Side-chain substitutions in a minibinder against the exodeoxyribonuclease 7 small subunit

A binder for the exodeoxyribonuclease 7 small subunit from Bacillota must cover a helical surface on which leucine, valine and aromatic side chains lie among glutamates and small polar residues. The chemical problem is to bury the nonpolar groups while leaving the polar ones with water or a suitable partner. All structures, and all gains, losses and neutral effects described here, are computed rather than measured.

Target sequence: MEFETMTFEKAVAELEKVVAKLEKGNLSLEQSLTLYEKGTKLSAVCHQRLETAKLKLEEISSDQPE

Starting binder sequence: SSSSEAALASLYSRMSEALRSGDVEKSAEVYDEIVRFYERELRDAIARGASEEELRKISRSMSLHIRLIRAAARRVARAEAQ

Structure prediction before any mutation:
Amino acid sequence: MEFETMTFEKAVAELEKVVAKLEKGNLSLEQSLTLYEKGTKLSAVCHQRLETAKLKLEEISSDQPE
Amino acid sequence: SSSSEAALASLYSRMSEALRSGDVEKSAEVYDEIVRFYERELRDAIARGASEEELRKISRSMSLHIRLIRAAARRVARAEAQ
């Protein structure tokens, strides 16, 4: 899946699934670590989308009075 | 900016390495750093007057990331106990 094009809402939903699966506690150690690492990529997407939204809001809120 | 993304990426990498090596003390150290990263993000967002929606999204992202780490750490701890 291309994480670069994933929306914040989609990334959150996918991360919730990963977290729930890990929390069940029925995976092998290697499966759990691999799934954890997938989760960190999803978490990075969540953060990136929030950072992008922050920059857009700052742009709008800094209207140029003249 | 990219500095926040770089800091978080570094924390992800360090946590993954600690978990894979079964280094419980290191994983606890990195966990604390990740919590502090998100606490700083929330504090900064509040200081700049972020909307309730933005604050909820940051809090949700923090919560999910913390749960992710905790679940993985529990599994590693279980393996180390064997």

The 82-residue binder has three helices. Helix 1 runs along target L33 to H47, helix 2 reaches target S43 to K54, and helix 3 crosses from target F8 to L29. Each mutant is compared with the parent sequence, meaning the best design up to that point. Substitutions always refer to the binder.

With S16L in helix 1 and R78K in helix 3, the interface is predicted to be far less stable. Leucine lies against target Y36 and E37 but cannot make serine's hydrogen bond to E37, and lysine gives up arginine's bond to the backbone of target G25. Either loss could contribute, and neither substitution is kept.

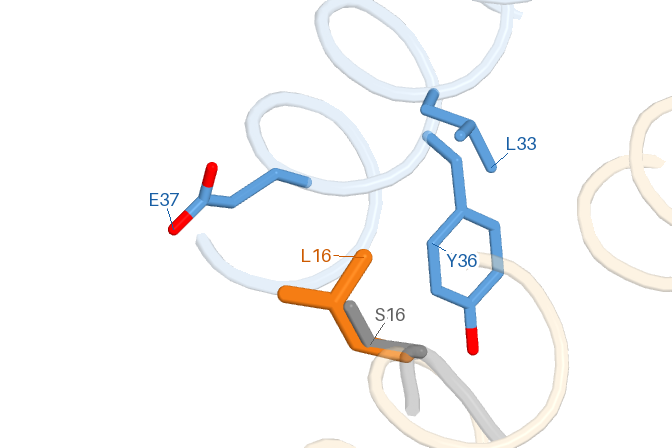
S16L near target L33, Y36 and E37, with the old side chain in gray, the new one in orange and target residues in blue. The close-ups each come from a single predicted structure, whose polar contacts are dashed; the text counts only contacts that most of the models share.

The mutant carrying R20Y in helix 1 and F37W in helix 2 is expected to outperform the parent sequence. Tyrosine trades salt bridges with target E30 and E37 for contact with L33 and E37 and a hydrogen bond to the L33 backbone. Tryptophan, like phenylalanine, rests against target H47. Broader aromatic surfaces may help, though the two effects cannot be separated. This mutant becomes the parent sequence.

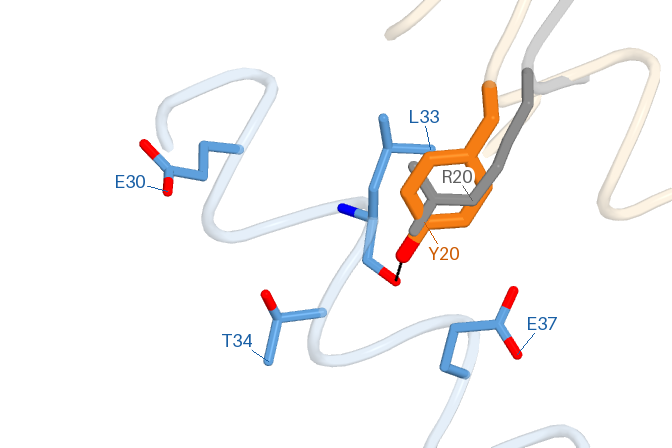
R20Y with target E30, L33, T34 and E37.

A mutant combining Y12L, Y20E and K57R binds less tightly in the prediction. In helix 1, leucine loses the hydrogen bond to target S43, while glutamate abandons target L33 and brings a like charge near target E37. Arginine in helix 3 preserves lysine's contacts, so the helix 1 changes seem the likelier cause. All three are dropped.

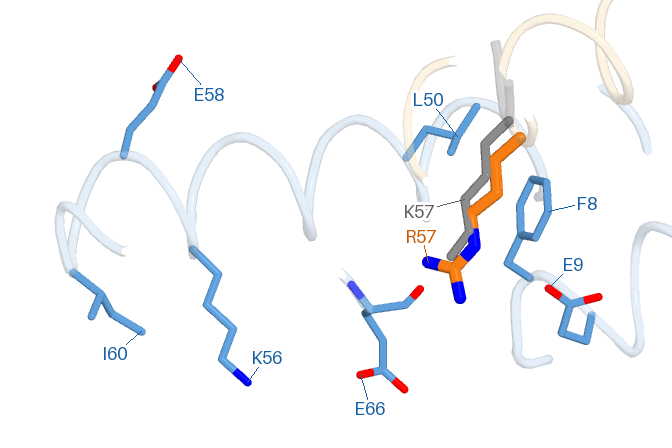
K57R with target F8, E9 and L50.

After Y12W and K57S, the modelled interface is much less stable. Tryptophan spreads across target Y36, T40 and S43 but lacks tyrosine's hydrogen bond to S43. Serine still meets target F8 and L50 but cannot form the salt bridge with E9. Crowding in helix 1 or the missing charge in helix 3 could be responsible, and the parent sequence stands.

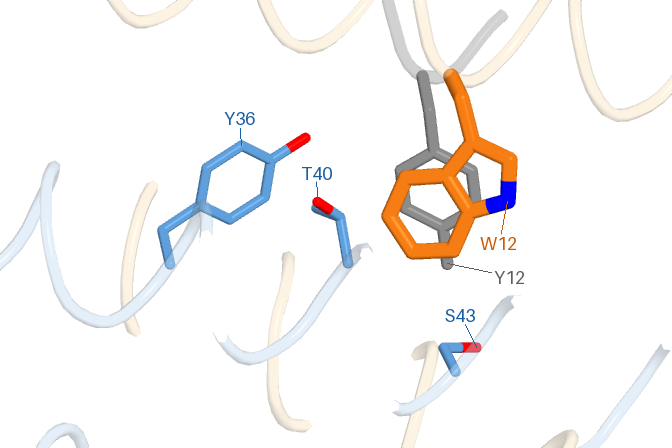
Y12W with target Y36, T40 and S43.

Given L8A in helix 1 and L64I in helix 3, the parent sequence remains by far the better predicted binder. Alanine no longer holds target H47, and binder Y12 loses contact with target T40 and S43. Isoleucine keeps target L15 and E16 and adds V19, although its branching near the backbone suits a helix less well. The loss cannot be assigned to either substitution alone.

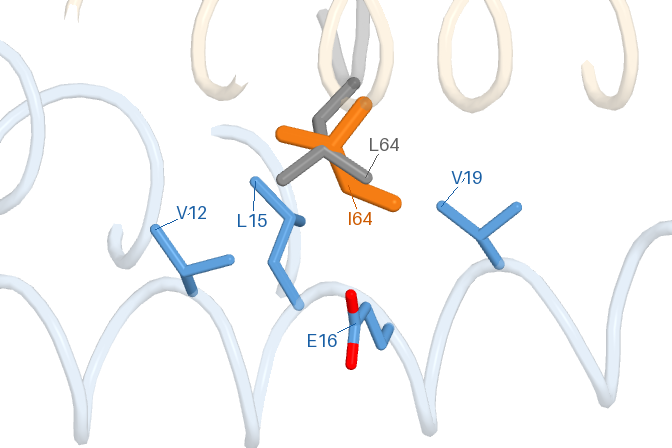
L64I with target V12, L15, E16 and V19.

The A79V mutant is computed to bind far less tightly and is discarded. Both side chains touch target L29 from the end of helix 3, but binder Y20 loses its bond to the target L33 backbone. These contacts hardly explain so large an effect; valine may be too bulky here or may disturb the helix.

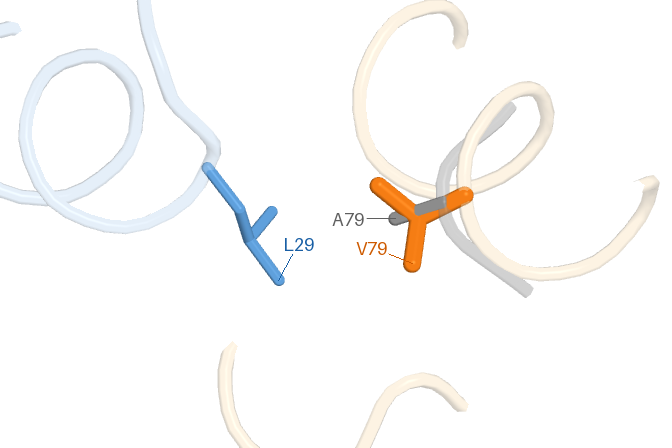
A79V beside target L29.

R75I, in helix 3, leaves the predicted interface far less stable and is not retained. Arginine lies along target L29 and S32 and donates a hydrogen bond to the backbone of L27. Isoleucine has no such donor, which may matter, but the mutant cannot be placed reliably on the target, so its contacts are unknown.

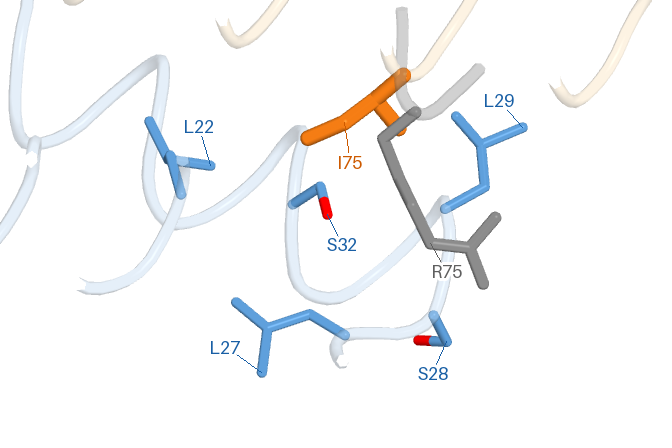
R75I with target L22, L27, S28, L29 and S32.

With K57R alone, the mutant is expected roughly to match the parent sequence, which stays in place. Arginine reproduces both the nonpolar contact with target F8 and L50 and the salt bridge with E9. Either long cation appears to serve, which also points to Y12L or Y20E as the source of the earlier triple mutant's loss.

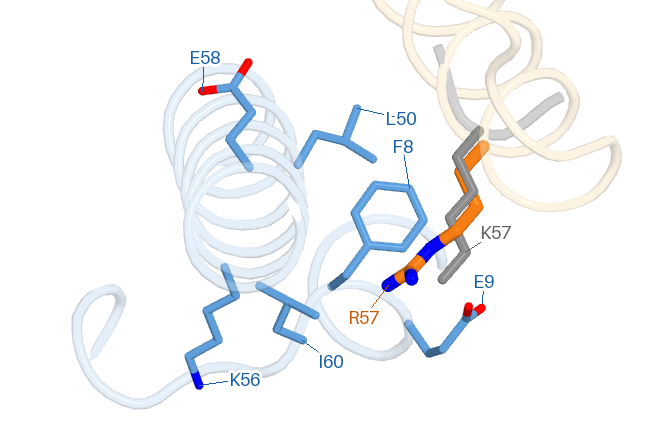
K57R with target F8, E9 and L50.

The mutant with R60W and I69M, both in helix 3, is predicted to bind far less tightly and is set aside. Binder R60 touches target V12 and pairs with E16, whereas I69 only grazes target Y36. No dependable arrangement emerges for the mutant. Replacing the cation with a bulky neutral ring is a plausible cause, but methionine may share the responsibility.

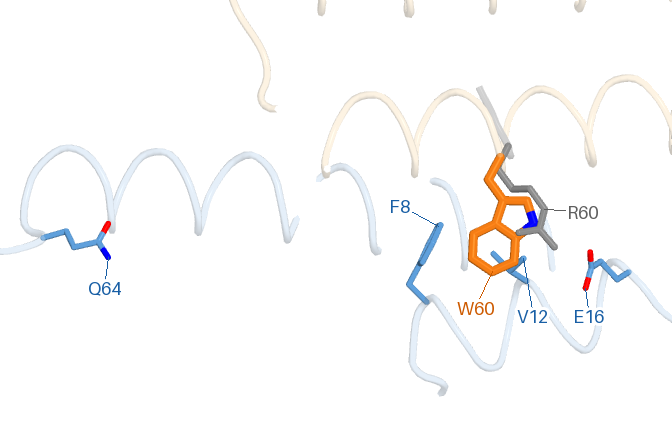
R60W with target F8, V12 and E16.

After R75V, the computed interface is less stable, and arginine is retained. Valine still touches target L29 and S32 but makes no bond to the L27 backbone, and binder S16 loses its bond to target E37. Nonpolar contact alone seems insufficient at this position.

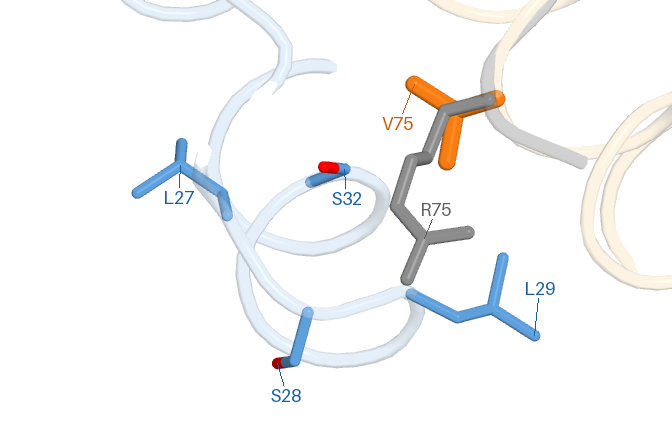
R75V with target L27, S28, L29 and S32.

With R75T, the parent sequence is again the better predicted binder, by a wide margin. Threonine meets target L29 and S32, but its hydroxyl does not replace the bond to L27. Binder Y20 and R78 also lose their bonds to the target backbone. Isoleucine, valine and threonine all lack arginine's reach and charge, and all branch near the backbone, so any of these features could matter.

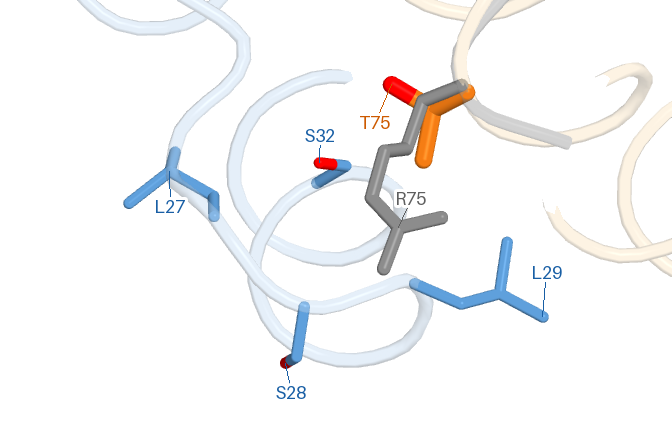
R75T with target L27, S28, L29 and S32.

The E5I mutant binds more tightly in the prediction and becomes the parent sequence. Near the start of helix 1, glutamate only brushes target H47, Q48 and E51, and isoleucine similarly brushes H47 and Q48. Direct contacts therefore explain little, although removing a negative charge near target E51 may relieve repulsion.

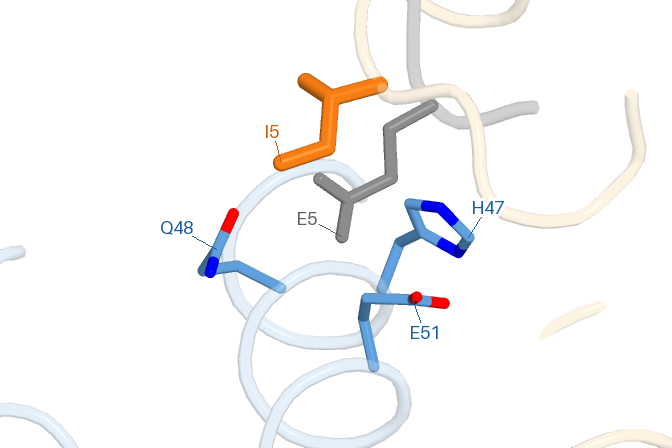
E5I with target H47, Q48 and E51.

Together, M15F and Y20F in helix 1 and A71R in helix 3 make the modelled interface much less stable, and none is kept. The mutant's position on the target is uncertain. Phenylalanine adds bulk where methionine skims target Y36, and Y20F removes the hydroxyl that can bond to the target L33 backbone. Arginine may crowd the place where alanine meets target L22 and E23, but no single cause is established.

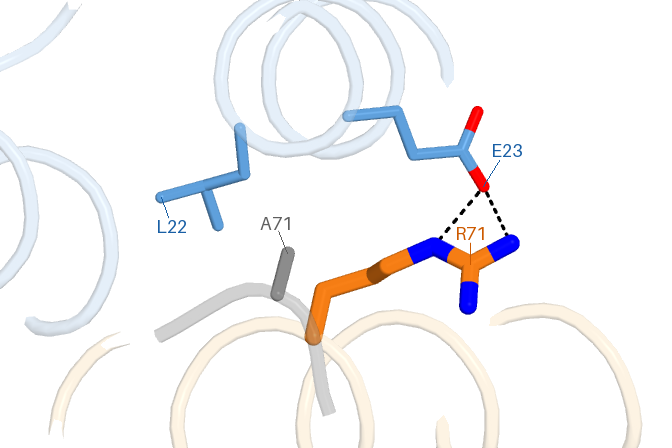
A71R with target L22 and E23.

Against I5A with K57M, the parent sequence is expected to remain the better binder. Alanine keeps only a faint contact with target H47. Methionine preserves the contact with target F8 and L50 but loses the salt bridge to E9, which binder R60 takes up. As with the K57S mutant, the result is consistent with a preference for a cation, though an accompanying substitution again prevents a firm conclusion.

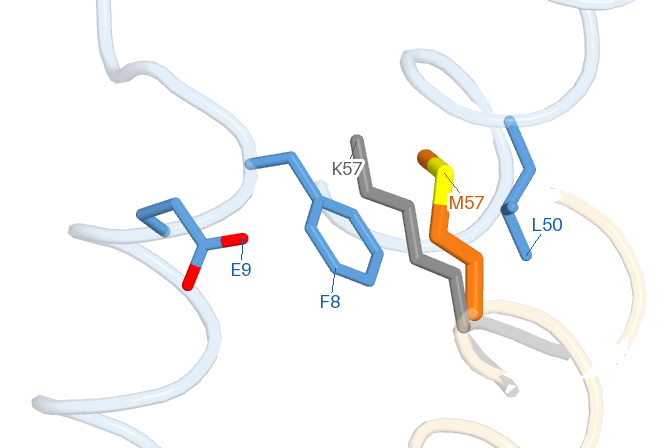
K57M with target F8, E9 and L50.

The mutant bearing Y12S, E17A and A72I is computed to bind more tightly and becomes the parent sequence. In helix 1, serine gives up tyrosine's contacts with target S43 and A44, and position 17 has no lasting contact before or after. In helix 3, isoleucine extends alanine's contact with target Y36 to S32 and L33, while binder I5 settles against target H47. Fuller nonpolar packing may explain the gain, but no substitution is tested alone. The tyrosine at 12 is dispensable in this combination, as is the bond from binder Y20 to target L33, which also disappears.

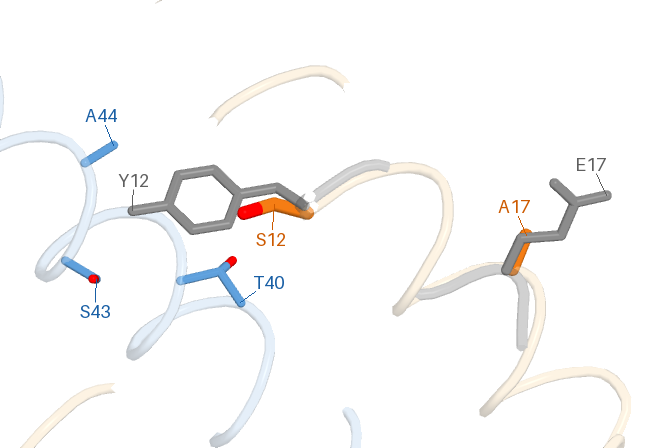
Y12S and E17A, with target T40, S43 and A44.

With M15Y, Y20L and H65Q, the predicted interface is less stable, and all three are dropped. Tyrosine at 15 touches target Y36 as lightly as methionine does, and leucine at 20 keeps target L33 but loses E37. In helix 3, glutamine retains histidine's hydrogen bond to target S43 without the ring's close packing. Binder S16 and L19 also lose their respective holds on target E37 and Y36, so the cost may be shared.

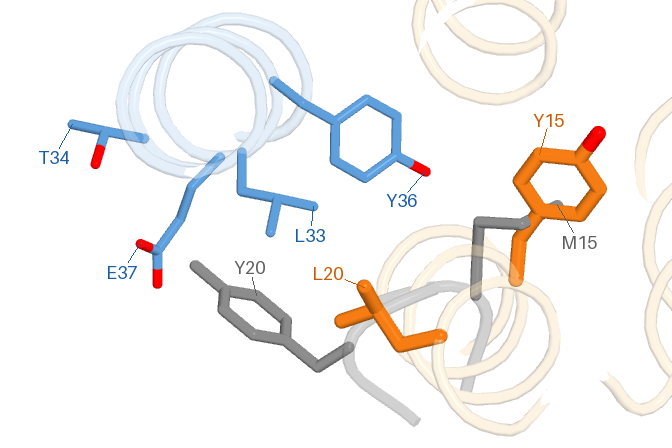
Y20L and M15Y, with target L33, T34, Y36 and E37.

The best design overall carries E5I, Y12S, E17A, R20Y, F37W and A72I. It is predicted to bind far better than the starting design, with a confidently modelled interface.

Final binder sequence: SSSSIAALASLSSRMSAALYSGDVEKSAEVYDEIVRWYERELRDAIARGASEEELRKISRSMSLHIRLIRAIARRVARAEAQ

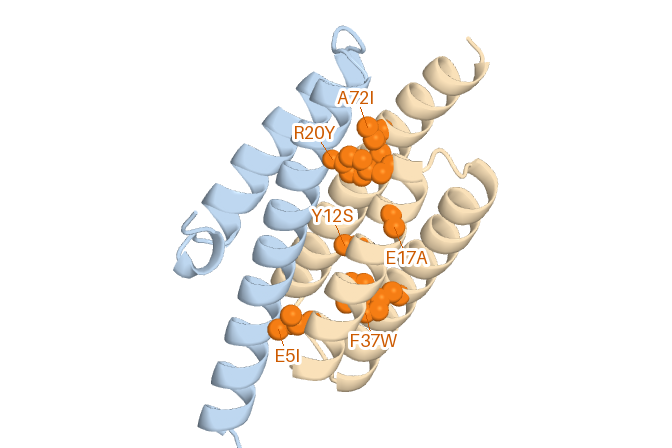
The final complex, with the target in pale blue, the binder in pale orange and side chains that differ from the start as orange spheres.

The predictions favor a nonpolar core along helix 3, with binder L64, L68, A71 and I72 covering target L15, V19, L22, L33 and Y36. Long cations border it: binder K57 (or arginine), R60 and R67 pair with target E9, E16 and E23, and R75 reaches the target L27 backbone. Elsewhere, binder I5, L8 and W37 gather at target H47, and Y20 covers target L33 and E37. Hydrogen-bonding side chains suit binder positions 16, facing target E37, and 38 and 65, facing target S43. Several of these assignments rest on modelled contacts or combined substitutions alone.

The clearest things to avoid are isoleucine, valine or threonine at binder position 75 and valine at 79, and isoleucine is preferred over glutamate at 5. More tentatively, the predictions disfavor an acid at 20, loss of the positive charge at 57 or 60, and added bulk at 12, 15 or 71.